The binder covered a face of a MoaD/ThiS family protein from Myxococcia where β-strands presented a tryptophan among small and medium hydrophobic side chains. A proline-containing segment bordered this patch on one side, and a loop and short helix carrying arginines bordered it on the other. The binder was a 64-residue miniprotein with three helices.

Target sequence: MAVFVVPPALEAELGQDVVRSDAPDVASLLAEVRLRLSVERQALLERGALLVNGRSIHRLRGLDTPLAPEDQVWLVFPAAGG

Starting binder sequence: MPSPEEQRANILILARPFINRNKSDLDRARRQAEKTMDDFRENGVAEYLVQAFREYVERFLAAQ

The two are predicted to dock like this:
């Protein structure tokens, strides 16, 4: 199973510090997580940047990046407009 | 957007799984951390958070 490392901003709504999933790619993992969030917190998924194993998905295959067992998916946040 | 405190806590949370994945070779771990920091910057992460990541990673590596 791949592992989504839950940011503190999402922890209260997800009730977990990690989400383990059999999702085949980043898009599928995000869809699974999105269903468990309020609309307000879903916006954080859209505004944040995603990394797999410490590498930005922009250097991989974007949302189509495949996930292998024990891959780590991270969400980090850009500066709020400066 | 998450508060600065929440963003800093997120960076701390990420340093441990990073270390666990990379701890078998300290030089490689440092090279991978530099790549991760560059990727943070390219995605607009504030520099103080990028340096917090480096600091936390170095602290965990020194404790190995």
């Amino acid at each position: 199973m791949a592992v989504f490392v839950v940011p503190p901003a999402l922890e209260a709504e997800l009730g977990q510090d990690v989400v383990r999933s059999d999702a085949p790619d980043v898009a599928s993992l995000l869809a699974e997580v999105r269903l468990r969030l309020s609309v307000e917190r879903q916006a954080l998924l859209e505004r944040g940047a995603l990394l797999v194993n410490g590498r930005s998905i922009h250097r991989l295959r974007g949302l189509d990046t495949p996930l292998a067992p024990e891959d780590q998916v991270w969400l980090v946040f850009p500066a709020a407009g400066g | 957007m998450p508060s600065p405190e929440e963003q800093r806590a997120n960076i701390l949370i990420l340093a441990r799984p990073f270390i666990n994945r990379n701890k078998s070779d300290l030089d490689r771990a440092r090279r991978q951390a530099e790549k991760t920091m560059d990727d943070f910057r390219e995605n607009g992460v504030a520099e103080y958070l990028v340096q917090a990541f480096r600091e936390y990673v170095e602290r965990f590596l020194a404790a190995q």

In the starting model, binder helix 1 ran from target P7 and P8 across V5 and W74 toward N53. Binder helix 2 covered target L51, W74 and V76 and the polar stretch from G54 to R59, while the binder's N-terminus rested against target F77. All structures described here, and every gain, loss or lack of effect, were estimated by computation and not measured. Each step made one change to the working design, the best-ranked sequence up to that point, and was compared with it.

The first step, F40W, ranked far lower than the starting design. Binder F40, in helix 2, had rested on target L51, W74 and V76 in the hydrophobic patch. With tryptophan there, the binder could not be placed reliably on the target. The larger indole probably did not fit the space that accommodated a phenyl ring.

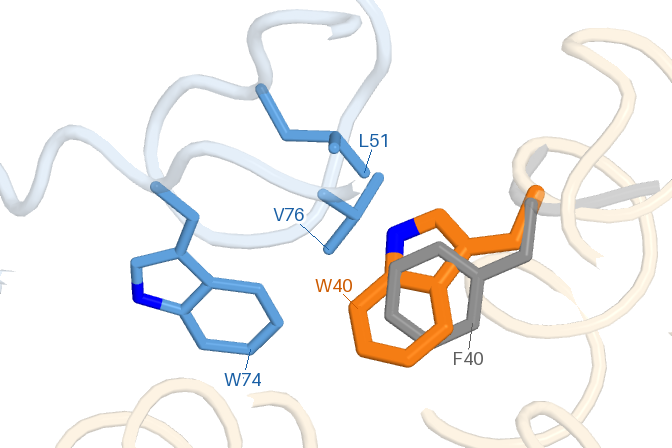
F40W overlaid on the earlier design's pose, with the old side chain in gray, the new one in orange and target L51, W74 and V76 in blue. The close-ups each come from a single predicted structure, whose polar contacts are dashed; the description keeps to bonds found in a majority of the models.

With G44I, predicted affinity fell sharply. Binder G44, in the loop after helix 2, had formed a main-chain hydrogen bond with the backbone of target A79, and the variant gave no dependable model of the complex. Glycine adopts backbone angles that are difficult for a β-branched residue, so isoleucine may have distorted this turn.

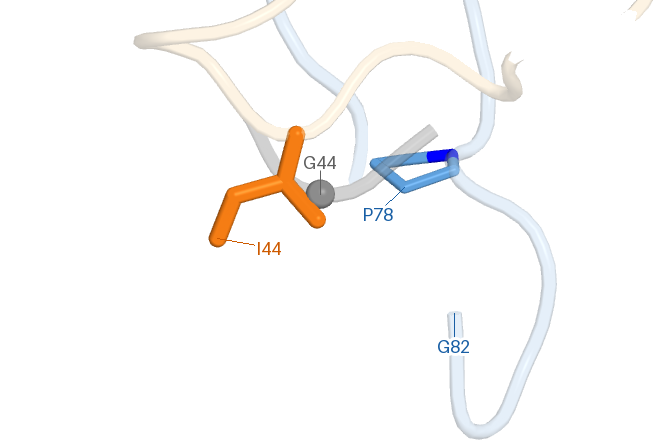
G44I, shown with target P78 and G82.

E6L, in helix 1, also ranked much lower. Binder E6 had only grazed target P8 and A9, yet its replacement by leucine left the binding mode uncertain. Such light contacts did not explain a loss of this size.

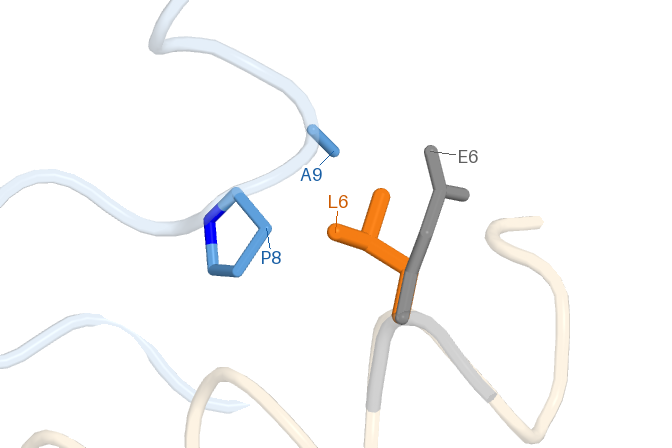
E6L superposed on the earlier pose, beside target P8 and A9.

The L14F change caused a large fall in predicted affinity. Binder L14 had reached from helix 1 to target V5 and W74, and no trustworthy arrangement emerged with phenylalanine. A rigid aromatic ring may have been too bulky where the helix lay against the strands.

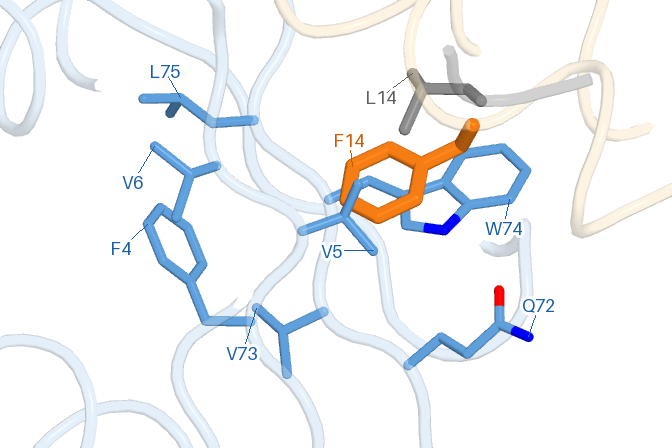
L14F overlaid on the earlier pose, among target residues including V5, Q72, W74 and L75.

When E6R was tested, the design ranked far lower. The glutamate's marginal contact with target P8 and A9 gave way to a complex that could not be modelled with confidence. Since a hydrophobic and a basic replacement fared alike, the acid may have mattered within the binder, perhaps by stabilizing the start of helix 1, where negative charge is generally favorable.

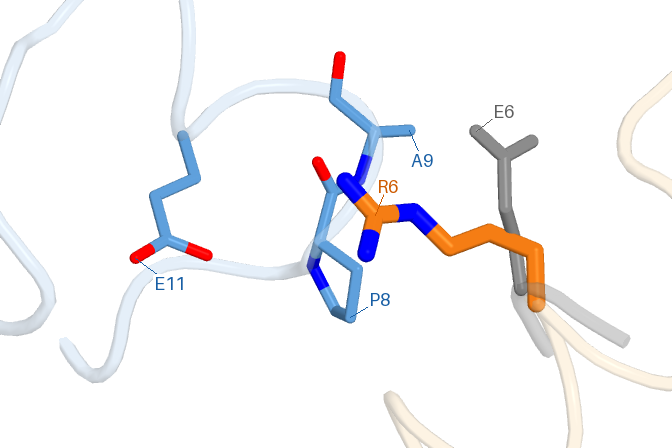
E6R placed on the earlier pose, with target P8, A9 and E11.

Predicted affinity fell steeply with D39N. Binder D39, in helix 2, had lain against target R55 and S56, formed salt bridges with R55 and R59, and hydrogen-bonded to the S56 backbone. The variant had no well-defined position on the target. Asparagine is nearly the same size as aspartate but neutral, which suggested that the charge was important here.

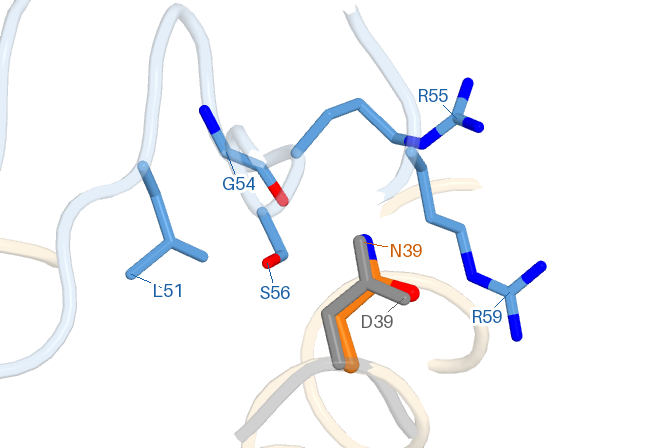
D39N overlaid on the earlier pose, near target R55, S56 and R59.

The next step, T36Q, ranked far below the working design. Binder T36 had sat against target G54 and hydrogen-bonded to its backbone, whereas the glutamine variant yielded no reliable complex. Helix 2 approached the target's main chain closely here, probably leaving room for a short hydroxyl side chain but not a longer amide.

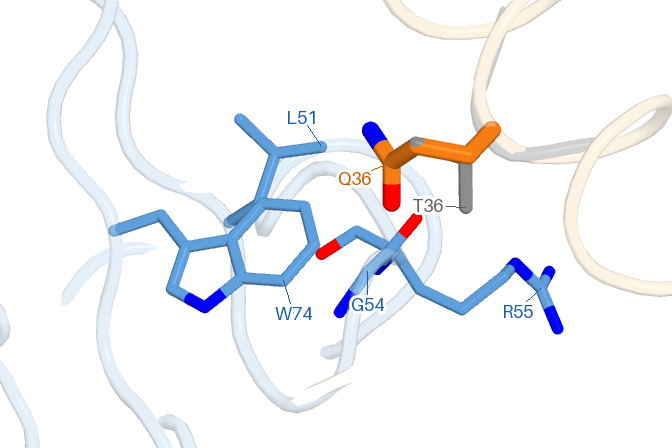
T36Q superposed on the earlier pose, with target L51, G54, R55 and W74.

R21Y greatly lowered predicted affinity. Binder R21, in helix 1, had leaned on target N53, and with tyrosine the placement of the binder became unreliable. A flexible, positively charged side chain may have suited this polar edge, near target E70 and D71, better than a stiff ring.

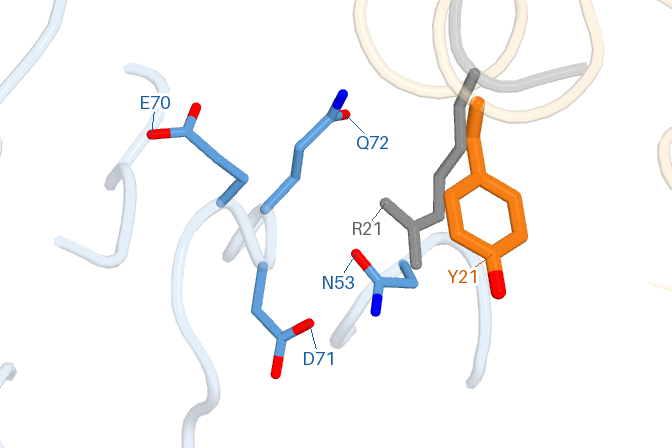
R21Y placed on the earlier pose, with target N53, E70, D71 and Q72.

With D39W, the design ranked much lower. No credible binding mode replaced the one in which the aspartate had engaged target R55, S56 and R59. Tryptophan removed the charge, as asparagine had, and its bulk may have added a steric penalty.

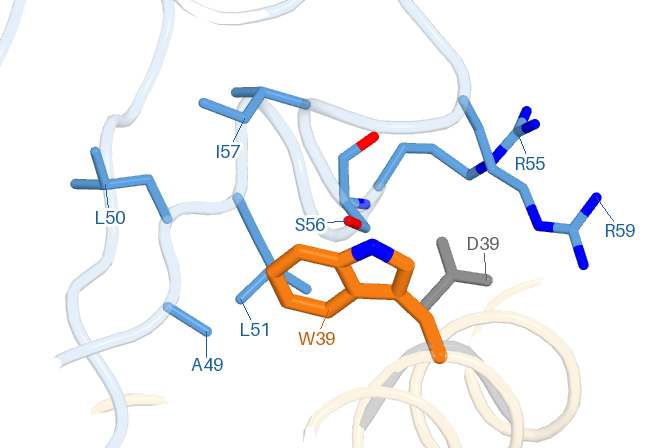
D39W overlaid on the earlier pose, among target residues including L51, R55, S56 and R59.

F40A brought a steep fall in predicted affinity. A methyl group could hardly cover target L51, W74 and V76 as the ring had, and the modelled complex was again uncertain. Together with F40W, this implied that binder position 40 had to fill the space without overfilling it. The starting sequence was still the working design.

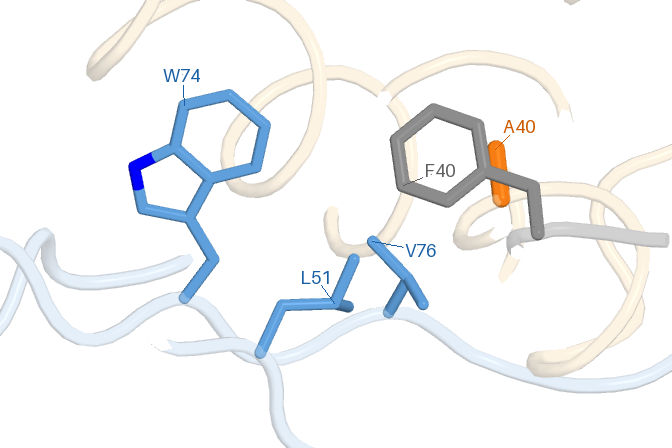
F40A superposed on the earlier pose, with target L51, W74 and V76.

F18L ranked higher and became the working design. In helix 1, leucine lay against target W74, as phenylalanine had. Elsewhere, binder I11 gained contact with target V76, while binder I13 left target P8, binder F53 left target W74, and the backbone of binder P17 lost its hydrogen bond to target Q72. The smaller side chain may have let the helix settle more comfortably, although these exchanges did not by themselves account for the gain.

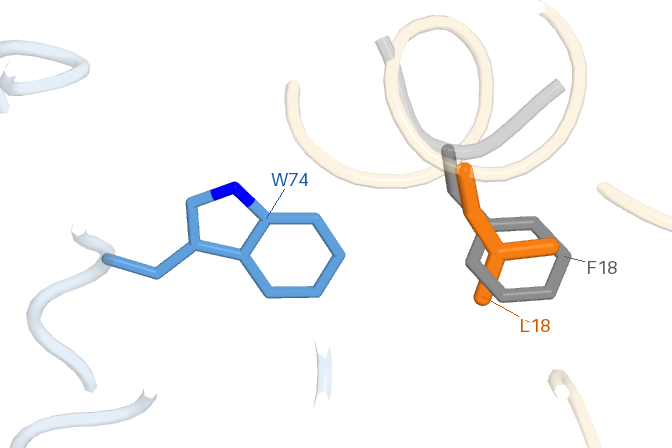
F18L, shown with target W74.

On this background, D39E ranked far lower. Glutamate still touched target R55 and kept the S56 backbone hydrogen bond and the R59 salt bridge, but it lost the salt bridge to R55 and lay against R59 instead of S56. Binder I11 and L18 lost contact with target V76 and W74, respectively, and binder R21 lost a hydrogen bond to target N53. New contacts from binder I13, P17 and T36 to target P8, Q72 and W74 evidently did not compensate. Charge alone thus seemed insufficient, with the extra methylene probably misplacing the carboxylate.

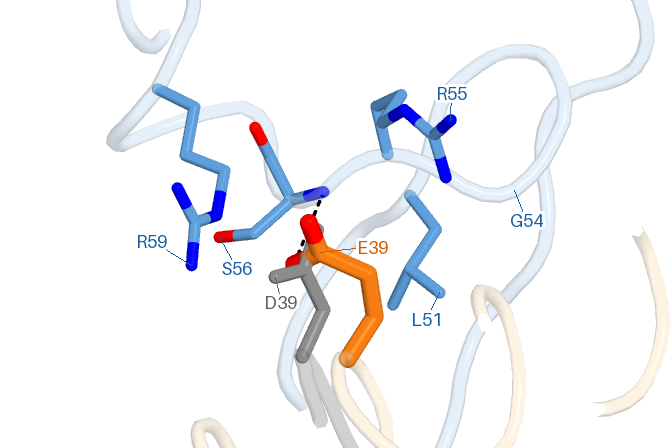
D39E, shown with target L51, G54, R55, S56 and R59.

A63S left the ranking essentially unchanged and was not kept. Neither alanine nor serine at this site near the end of binder helix 3 made persistent contact with the target, consistent with the neutral result.

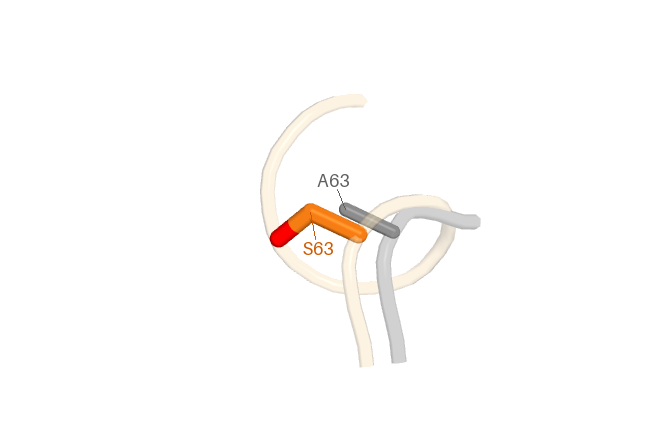
A63S, with no target residue close enough to be drawn.

Predicted affinity held about level with K35E. Binder K35, in helix 2, had lain against target R55 despite their like charges, and glutamate kept the contact while adding a salt bridge. The better charge match brought no evident benefit, possibly because an exposed ion pair gains little over hydration of its partners. The working design retained lysine.

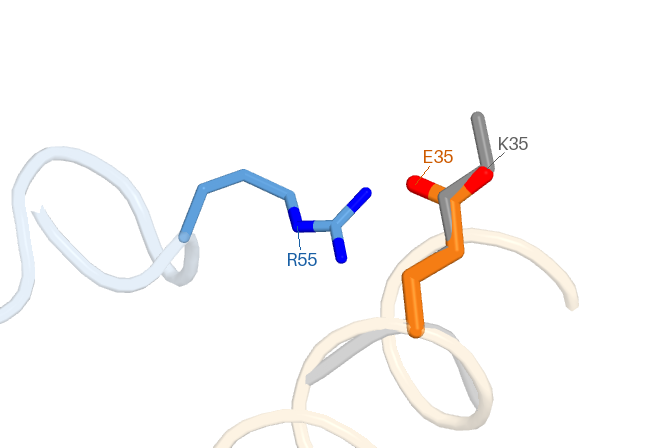
K35E, shown with target R55.

The E6F change ranked far lower. In the working design, binder E6 rested against target A9, but the phenylalanine variant could not be positioned with any certainty. Aliphatic, basic and aromatic replacements had now all been costly, which pointed to the loss of glutamate itself, for reasons the target contacts did not reveal.

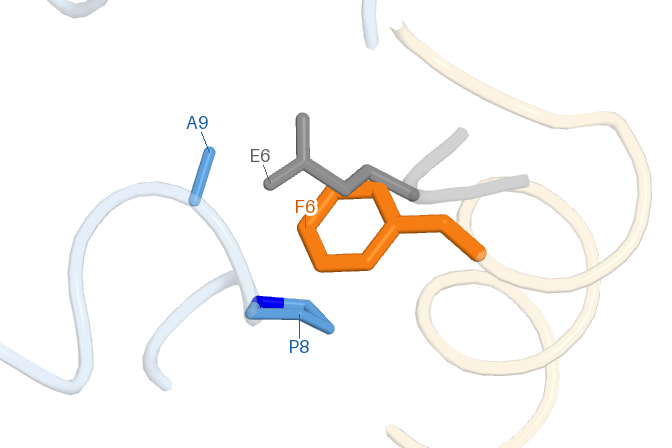
E6F overlaid on the earlier pose, beside target P8 and A9.

With P17H, predicted affinity rose, and the change joined F18L in the working design. Binder P17 had only brushed target Q72 and W74, whereas histidine settled against target V5 and Q72. Binder I13 and F53 regained their respective contacts with target P8 and W74, and binder I11 lost its contact with target V76. The imidazole probably covered more of the strand surface, and removing a proline may also have relaxed helix 1. This step could not separate the two effects.

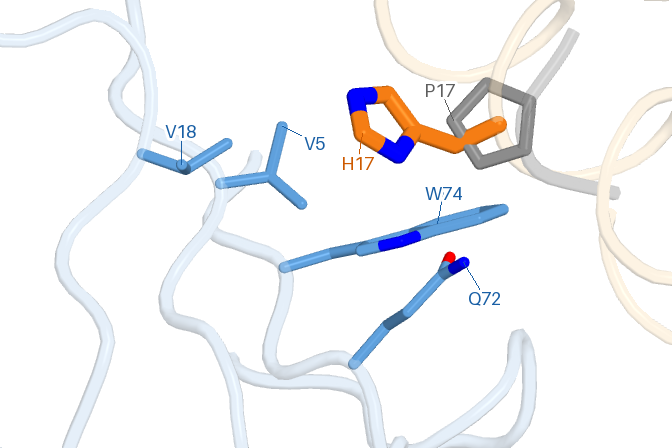
P17H, shown with target V5, V18, Q72 and W74.

L18M ranked about the same as the new working design and was not adopted. Methionine took over the contact with target W74. Binder H17 exchanged its packing against target Q72 for a backbone hydrogen bond to it, and binder R21 lost its hydrogen bond to target N53. Either nonaromatic side chain appeared adequate beside the tryptophan.

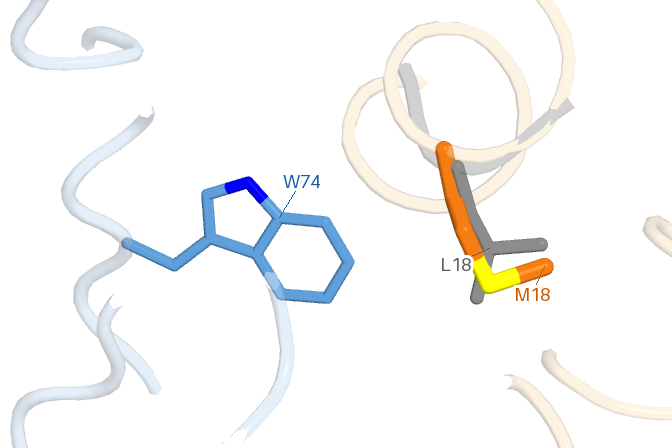
L18M, shown with target W74.

E42P made no appreciable difference to predicted affinity and was set aside. Binder E42 had formed a salt bridge with target R59, while proline had no lasting contact with the target. Binder D39 gained packing against R59, and binder F40 lost its contact with target W74. The E42 salt bridge therefore seemed dispensable, and proline may have been tolerated because helix 2 was about to end.

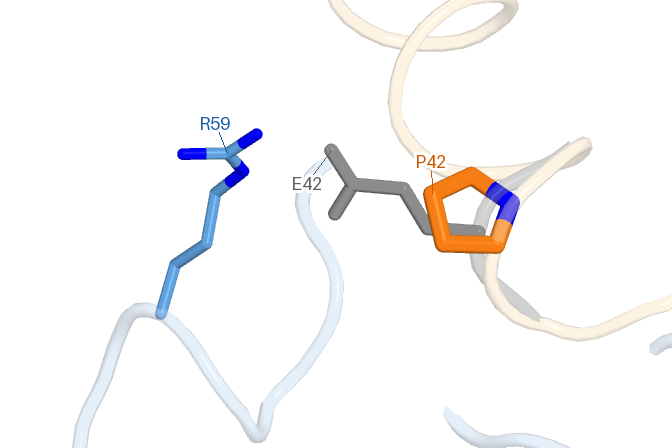
E42P, shown with target R59.

After L18N, the ranking was about level, and leucine stayed. Asparagine only skimmed target W74, against which leucine had packed. Binder R21 traded its hydrogen bonds to target N53 and the E70 backbone for one to the N53 backbone, and binder T36 ceased to pack against target G54. Tolerance of a small polar residue suggested that F18L had helped more by removing the ring than by providing a particular hydrophobic contact.

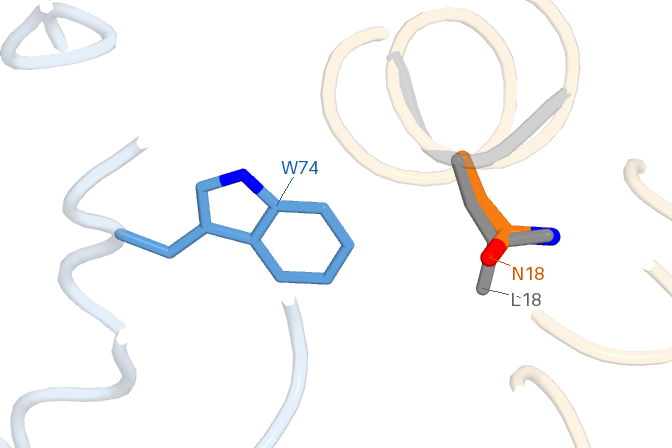
L18N, shown with target W74.

The best design overall carried F18L and P17H. It ranked far higher than the starting design, and its interface was predicted with confidence.

Final binder sequence: MPSPEEQRANILILARHLINRNKSDLDRARRQAEKTMDDFRENGVAEYLVQAFREYVERFLAAQ

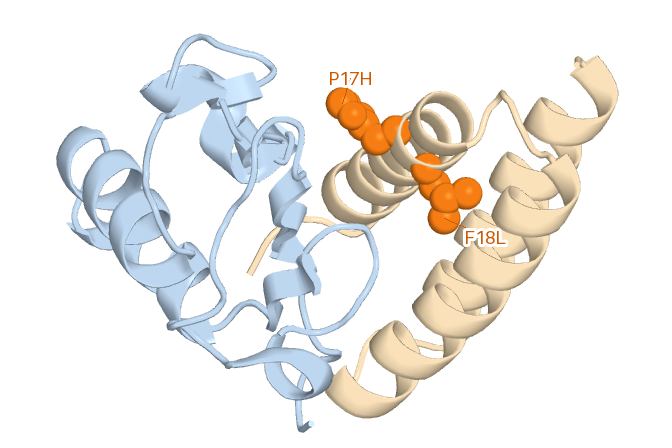
The whole final complex, with the target in pale blue, the binder in pale orange and the side chains that differ from the start as orange spheres.

Taken together, the predictions favored a binder that covered the hydrophobic patch around target W74 with closely sized side chains: phenylalanine at binder position 40, over target L51, W74 and V76, and leucine at position 14, against target V5 and W74. At the basic edge they favored aspartate at binder position 39, whose charge and length both appeared necessary to engage target R55, S56 and R59. They also favored keeping binder T36 against the backbone of target G54, binder G44 in the turn beside target A79, binder R21 by target N53, and binder E6, although its role remained unexplained. Binder N10 and N43 hydrogen-bonded to the target L75 backbone and to S56, respectively, but were not varied.

The predicted gains lay in helix 1, with histidine in place of proline at position 17 and a nonaromatic residue at position 18, where leucine, methionine and asparagine ranked alike. Adding a salt bridge at binder position 35 or removing one at position 42 mattered little. The models disfavored larger side chains at binder positions 14, 36, 40 and 44, truncation at 40, tyrosine at 21, and every replacement tested for the acids at 6 and 39.